# An antibody Fv against an SCP2 domain

The binder covers a largely helical surface of an SCP2 domain-containing protein from Bacillota, where methionines and a phenylalanine lie among polar neighbours.

Target sequence: MTIAELLEKLKAQIAANPAKIANLKATYQFELTGEGGGTYHAVFDNGQYKIGEGPVENPGCTITMATSDFFALMERKLNPMAAFMSGKLKIRGDMGQAMKLHQLFS

Starting Fv: VH: EVQLVQSGAEVKKPGSSVKVSCKASGGSFSKYSASWVRQAPGQGLEWMGAIYRRYGFTNYAQKFQGRVTITADESTSTAYMELSSLRSEDTAVYYCARYDPGEEPPAYWGQGTLVTVSS VL: NFMLTQPHSVSESPGKTVTISCTRSSGNIDDNFVQWYQQRPGSAPTTVIYENNKRPSGVPDRFSGSIDSSSNSASLTISGLKTEDEADYYCQSDDFSLMIMIFGGGTKLTVL

Backbone model:
Amino acid sequence: MTIAELLEKLKAQIAANPAKIANLKATYQFELTGEGGGTYHAVFDNGQYKIGEGPVENPGCTITMATSDFFALMERKLNPMAAFMSGKLKIRGDMGQAMKLHQLFS
Amino acid sequence: EVQLVQSGAEVKKPGSSVKVSCKASGGSFSKYSASWVRQAPGQGLEWMGAIYRRYGFTNYAQKFQGRVTITADESTSTAYMELSSLRSEDTAVYYCARYDPGEEPPAYWGQGTLVTVSS
Amino acid sequence: NFMLTQPHSVSESPGKTVTISCTRSSGNIDDNFVQWYQQRPGSAPTTVIYENNKRPSGVPDRFSGSIDSSSNSASLTISGLKTEDEADYYCQSDDFSLMIMIFGGGTKLTVL
């Protein structure tokens, strides 16, 4: 799986159930380390969203993972609580916003 | 071997507070999370909250929000749970449990602390 | 958040096999690991199964855990039942989206 393929999947999931982001107002930064990675951002504003490459100013929440672990998490091959407890999934900033994001795509 | 040793039984009056300690020996404290779980007489296990040491993040069950405070002291390897505004239905055995994903098993339980709330 | 539903009680004869179910009310049972705890009267819980199907050192191999995605449930199976297996059994999982632990209501196992 590539980042581009993941983004298409996420956009399709949102389009299938737009109510999931209707009350979400948050700015996320993703720092994917290792091969195939990079920095990405997602901005949600009460039903509208924008996903882009590169850092964003003043993210409320920054999520850091190795790229391979991130794909394993999305493919349900990596247990999210175990990844969090082990430090494979690192969260900086608003923990509640990070948990809300997981709720949207679980 | 990791052991969790809790403070002794307490008898409390309604409206007071109790603070239960849970001391750990062995294992890594930088990855330490501690959950507090209670069990009223004849009842099941009820999760109260947890502290996630890696992030300094604490989360509480909605039922206890505003009455429970969970803390940890890394220098003494001790977690604490304080429950305020005690009522008779808070009579229970209070357990600490530790989750350490590098251990086998990754979860360990303390011996329990009986807190009796009586007028 | 979700609930984990267990039968209130089960009973079976020594030497037989019992299975205790743990059904998740919403979401997917596969989302987080399931643990099983044994509690004898007057004692703290002890782990008999962790991470769905793993046994801690010292737990007999007649204890096993499994996941059934189609019924959205976990199961604890105890074969070759012994009178010492008589206890309360709790399943537990996590709701990672809320960062909480969720316990089943518990099952009293009687060995007749």

All structures and binding changes here come from computation, not experiment. Numbering is sequential along each chain, rather than following an antibody scheme, and binder residues are marked heavy or light.

Initially, the heavy chain covers target Phe84, Met85 and Met95. Light CDR3 reaches from target Pro80 to Gln103, while light CDR1 meets target Arg76, Asn79 and Ala82. Each candidate is made from the current lead and compared with it, beginning with the starting Fv.

## The heavy loops and light CDR3

Q: Candidate 1 changes heavy arginine 54 to lysine and light phenylalanine 96 to threonine. The arginine touches target Gly87; the phenylalanine lies among target Pro80, Met81, Phe84, Leu89, Met99 and His102. Would the Fv bind better or worse?

A: Far worse, by prediction, so the lead stands. No reliable pose emerges. Losing the large ring is a plausible cause, though neither substitution is tested alone.

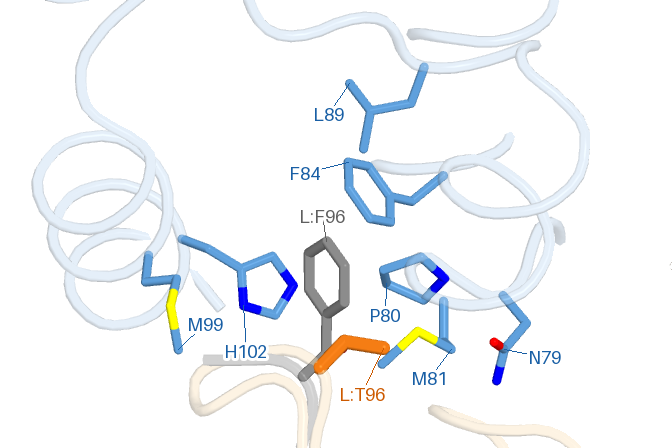
Light phenylalanine 96 to threonine near target Met81, Phe84 and His102, with the old side chain gray, the new orange and target residues blue. Throughout, dashed lines are the polar contacts of just the one model drawn; the description keeps to bonds found in a majority of the models.

Q: Candidate 2 changes heavy arginine 54 to threonine and heavy proline 101 to serine. The arginine meets target Gly87; the CDR3 proline grazes target Met85 and Ser86. Gain, loss or no change?

A: Essentially no predicted change, and the lead stays. The threonine has no steady contact, and the serine brushes target Ser86 and Lys88. The pose shifts: heavy Tyr55 loses its hydrogen bonds to the target backbone, while heavy Ser33 gains one at target Met85, perhaps compensating.

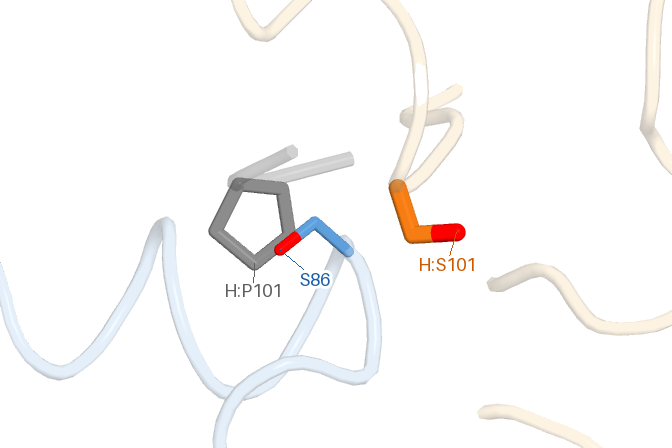
Heavy proline 101 to serine beside target Ser86, with the old binder laid onto the new pose.

Q: Candidate 3 changes heavy tyrosine 55 to valine and light phenylalanine 96 to serine. The tyrosine hydrogen-bonds to the backbone of target Phe84 and Leu89, residues the phenylalanine also touches. Determine whether binding rises.

A: No, predicted binding falls steeply, and the lead is unchanged. The Fv cannot be placed with confidence, probably because small side chains cannot cover the surface those rings occupy.

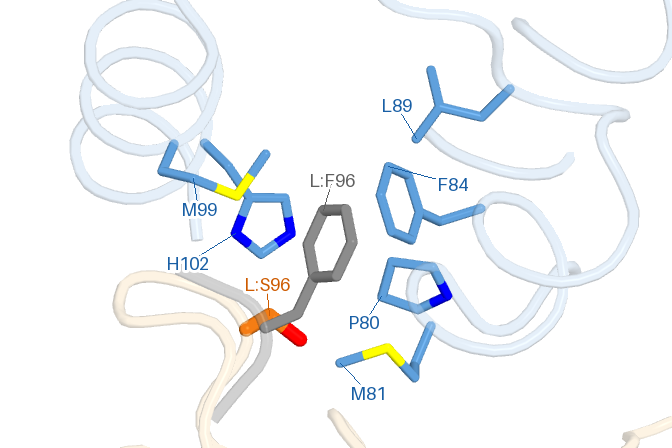
Light phenylalanine 96 to serine, overlaid on the earlier pose near target Met81, Phe84 and Leu89.

## The light loops

Q: Candidate 4 changes light aspartate 30 to glycine in CDR1 and light isoleucine 100 to glycine in CDR3. Neither original residue steadily touches the target. Does binding go up, down or stay flat?

A: Up, in the prediction, and this becomes the current lead. Light Gly30 makes no steady contact and light Gly100 only grazes target Met81, but heavy Tyr52 now reaches target Met81 and light Phe96 reaches target Ile91. The glycines may let the loops settle differently; their own contacts explain little.

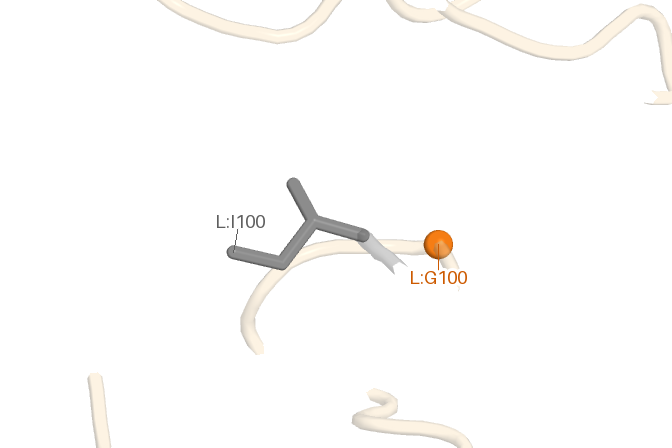
Light isoleucine 100 to glycine, with no target residue close enough to draw.

Q: Candidate 5 changes light serine 97 to glutamine and light methionine 99 to asparagine. The serine hydrogen-bonds to target His102; the methionine rests against target Met81, Phe84 and Met99. Would binding be better or worse?

A: Much worse, as modelled, so both are dropped. There is no dependable pose to inspect, but a polar amide probably suits the methionine's greasy site poorly, and glutamine may be too long for the serine's bond.

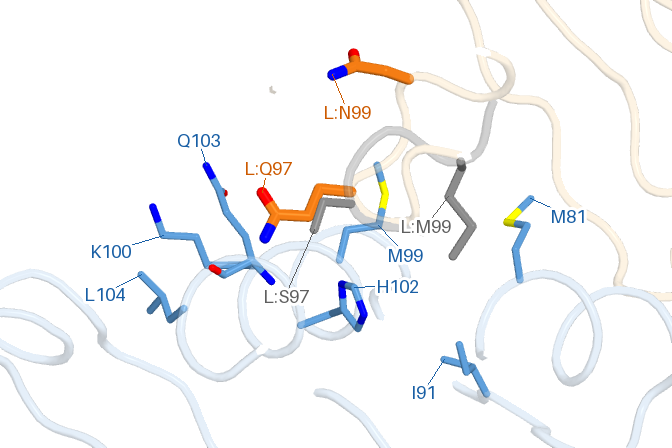
Light methionine 99 to asparagine and serine 97 to glutamine, overlaid on the earlier pose near target Met81, Met99 and His102.

Q: Candidate 6 changes light aspartate 94 to threonine and light serine 97 to tyrosine. The aspartate touches target Met81; the serine meets target His102 and Gln103. Gain, loss or no change?

A: A large predicted loss, and the lead holds. The pose is again uncertain. Tyrosine may crowd the target helix, although removing the aspartate could also matter.

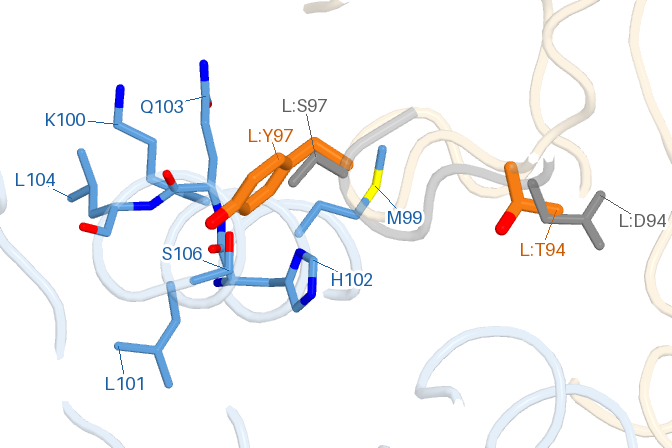
Light serine 97 to tyrosine and aspartate 94 to threonine, overlaid on the earlier pose near target Met99, His102 and Gln103.

## Around target Met85 and Arg76

Q: Candidate 7 changes heavy tyrosine 52 to phenylalanine and heavy alanine 107 to tryptophan. The CDR2 tyrosine contacts target Met81 and Phe84; the CDR3 alanine has no lasting contact. Determine whether binding rises.

A: Yes, it is predicted to rise, and both substitutions carry forward. Heavy Phe52 keeps those contacts and adds target Met85, which heavy Trp107 also reaches. Aromatic rings pack well against methionine, so either or both could help.

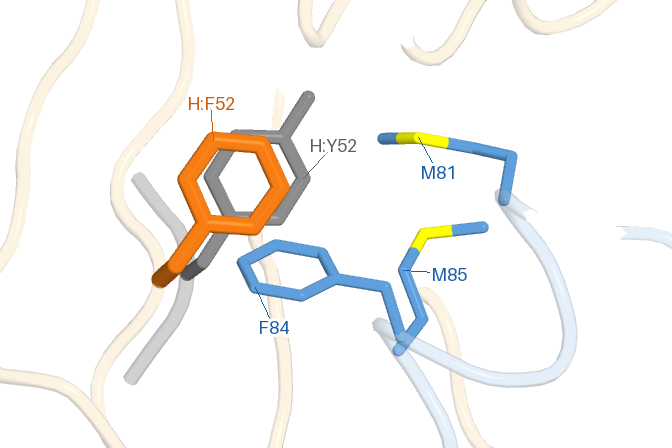
Heavy tyrosine 52 to phenylalanine beside target Met81, Phe84 and Met85.

Q: Candidate 8 changes heavy proline 101 to isoleucine and light aspartate 31 to glutamate. The proline touches target Ser86; the aspartate forms a salt bridge with target Arg76 and a backbone hydrogen bond with target Asn79. Up, down or flat?

A: Down, as computed, so neither is kept. The contacts with target Ser86 and Asn79 persist, but the salt bridge disappears, as does a hydrogen bond from heavy Arg54 to the backbone of target Ser86. Either loss may contribute; keeping a charge does not guarantee keeping its geometry.

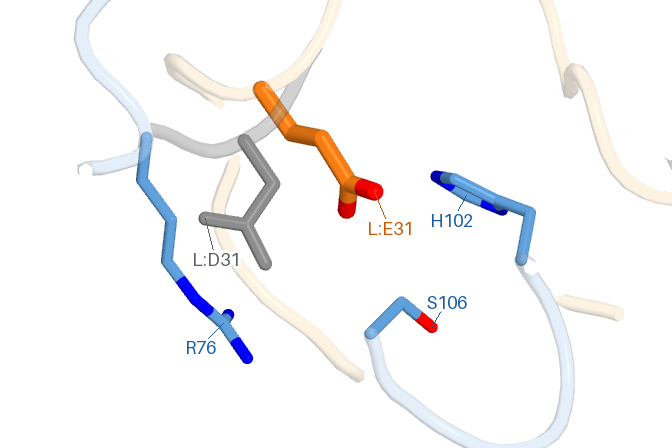
Light aspartate 31 to glutamate, with target Arg76, His102 and Ser106.

Q: Candidate 9 changes light aspartate 31 to serine and light methionine 99 to leucine. The aspartate pairs with target Arg76; the methionine touches target Phe84 and Met99. Would the Fv bind better or worse?

A: Neither; binding is expected to be similar, and the lead remains. The serine gives up the salt bridge, and light Ser97 loses a bond to the backbone of target Gln103. The leucine adds target Met81 and Met95, so extra packing may offset those losses.

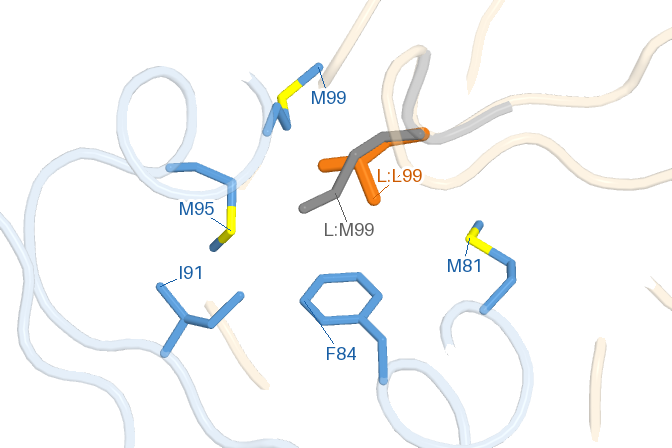
Light methionine 99 to leucine among target Met81, Phe84, Ile91, Met95 and Met99.

Q: Candidate 10 changes only light methionine 101 to phenylalanine, at a CDR3 position without steady target contact. Gain, loss or no change?

A: A predicted gain, making this the current lead. The ring meets target Met81 and Met85, apparently filling space between them. Light Asp94 gains a hydrogen bond to target Asn79, and target Met81 trades contact with light Phe96 for light Met99.

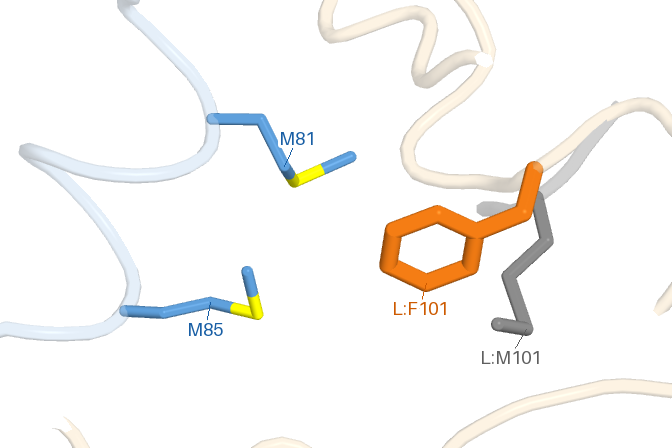
Light methionine 101 to phenylalanine beside target Met81 and Met85.

Q: Candidate 11 changes light aspartate 31 to arginine and light phenylalanine 101 to leucine. The aspartate pairs with target Arg76; the ring touches target Met81 and Met85. Determine whether binding rises.

A: No, modelled binding falls, and the lead stays. Light Arg31 lies against target Arg76 and Pro80, bringing positive charges together, while the leucine loses the ring's contacts. Repulsion and lost packing are both plausible causes.

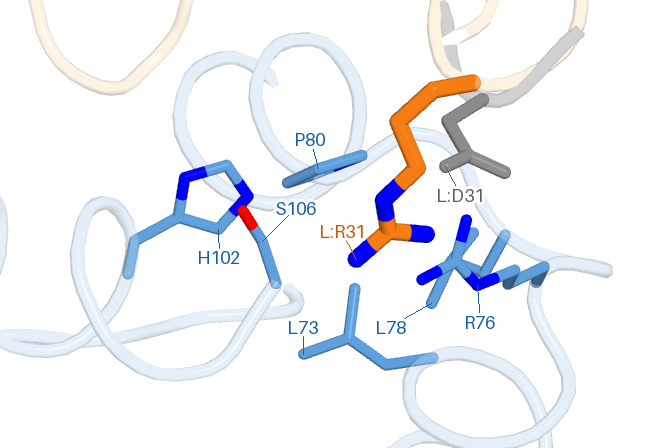
Light aspartate 31 to arginine near target Arg76, Leu78 and Pro80.

## Around target Phe84 and His102

Q: Candidate 12 changes heavy arginine 54 to aspartate and light methionine 99 to leucine. The arginine bonds to the backbone of target Ser86 and touches target Gly87; the methionine meets target Met81, Phe84 and Met99. Up, down or flat?

A: Up, by prediction, and both enter the current lead. The leucine adds target Met95. The aspartate has no steady contact, but neighbouring heavy Arg53 now engages target Met85 and Ser86, while heavy Tyr55 loses its bond to target Phe84 and its contact with target Met95. Loop rearrangement and leucine packing may both contribute.

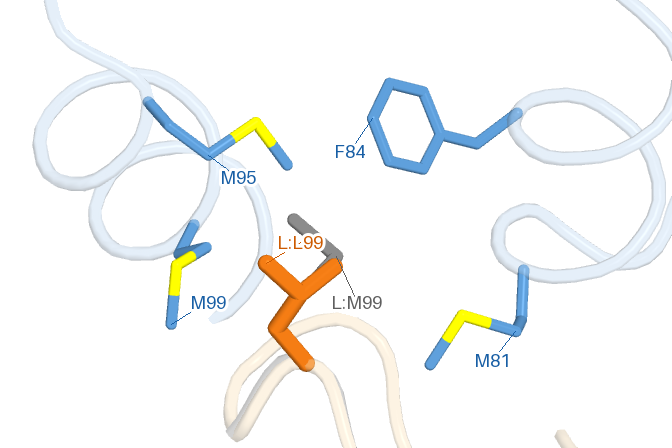
Light methionine 99 to leucine beside target Met81, Phe84, Met95 and Met99.

Q: Candidate 13 changes only light phenylalanine 96 to valine. The ring contacts target Pro80, Phe84, Leu89, Ile91, Met95, Met99 and His102. Would binding be better or worse?

A: Far worse, as computed, so the ring stays. Valine reaches only target His102, and hydrogen bonds from heavy Arg53 and light Ser97 vanish. The site seems to need bulk as well as hydrophobicity, consistent with candidates 1 and 3.

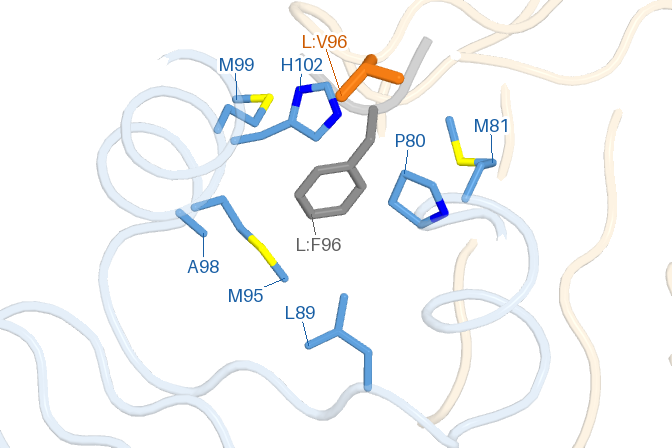
Light phenylalanine 96 to valine near target Pro80, Leu89, Met99 and His102.

Q: Candidate 14 changes only light leucine 99 to isoleucine. The leucine touches target Met81, Phe84, Met95 and Met99. Gain, loss or no change?

A: A predicted loss, so leucine remains. Isoleucine keeps only target Phe84 and Met99, while heavy Arg53 and light Ser97 lose bonds to the target backbone. The isomers match in size, so branching nearer the backbone probably fits less well.

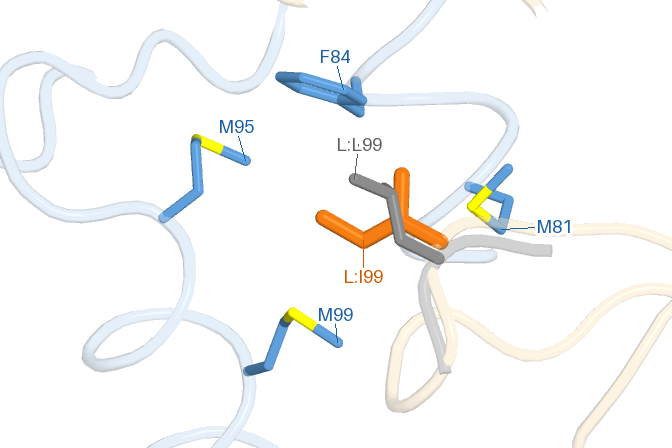
Light leucine 99 to isoleucine beside target Met81, Phe84, Met95 and Met99.

Q: Candidate 15 changes light phenylalanine 33 to threonine and light serine 97 to leucine. The CDR1 ring covers target Asn79 and Ala82; the serine hydrogen-bonds to target His102 and the backbone of target Gln103. Determine whether binding rises.

A: No, it is expected to fall, and the lead stands. Threonine loses target Ala82, and leucine touches the serine's partners without hydrogen-bonding. Either change could be responsible.

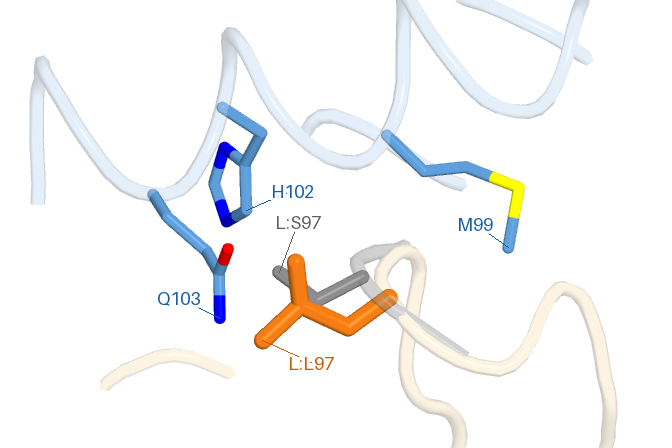
Light serine 97 to leucine near target Met99, His102 and Gln103.

## The whole interface

Candidate 12 is the best overall, with predicted binding far better than the starting Fv's. It carries heavy Phe52, Asp54 and Trp107, with light Gly30, Leu99, Gly100 and Phe101.

Final Fv: VH: EVQLVQSGAEVKKPGSSVKVSCKASGGSFSKYSASWVRQAPGQGLEWMGAIFRDYGFTNYAQKFQGRVTITADESTSTAYMELSSLRSEDTAVYYCARYDPGEEPPWYWGQGTLVTVSS VL: NFMLTQPHSVSESPGKTVTISCTRSSGNIGDNFVQWYQQRPGSAPTTVIYENNKRPSGVPDRFSGSIDSSSNSASLTISGLKTEDEADYYCQSDDFSLLGFIFGGGTKLTVL

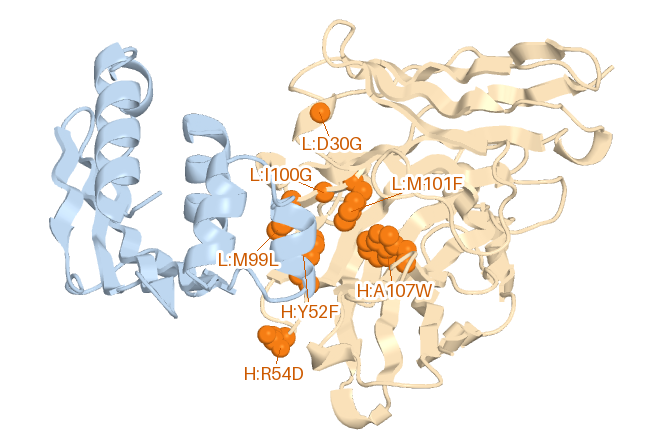
The final complex, with the target pale blue, the binder pale orange and side chains that differ from the start as orange spheres.

The predictions favor large, well-fitted hydrophobic side chains over target Met81, Phe84, Met85, Met95 and Met99. Single substitutions give the clearest evidence, all in light CDR3: phenylalanine over valine at 96, leucine over isoleucine at 99, and phenylalanine over methionine at 101. Heavy Phe52 and Trp107 join heavy Tyr99 around target Met85, though they, like the light glycines, are tested only as a pair.

At the rim, the favored design uses short polar residues: light Ser97 at target His102 and Gln103, light Asp94 at target Asn79, and light Asp31 at target Arg76, although that salt bridge appears tradable. Heavy Arg53 bonds to the backbone of target Met85 and Ser86, and light Phe33 covers target Ala82.

The predictions argue most clearly against shrinking light Phe96 or branching near the backbone at light position 99. With less certainty, because the substitutions come in pairs, they also disfavor a polar residue at light 99, bulk at light 97 and positive charge facing target Arg76.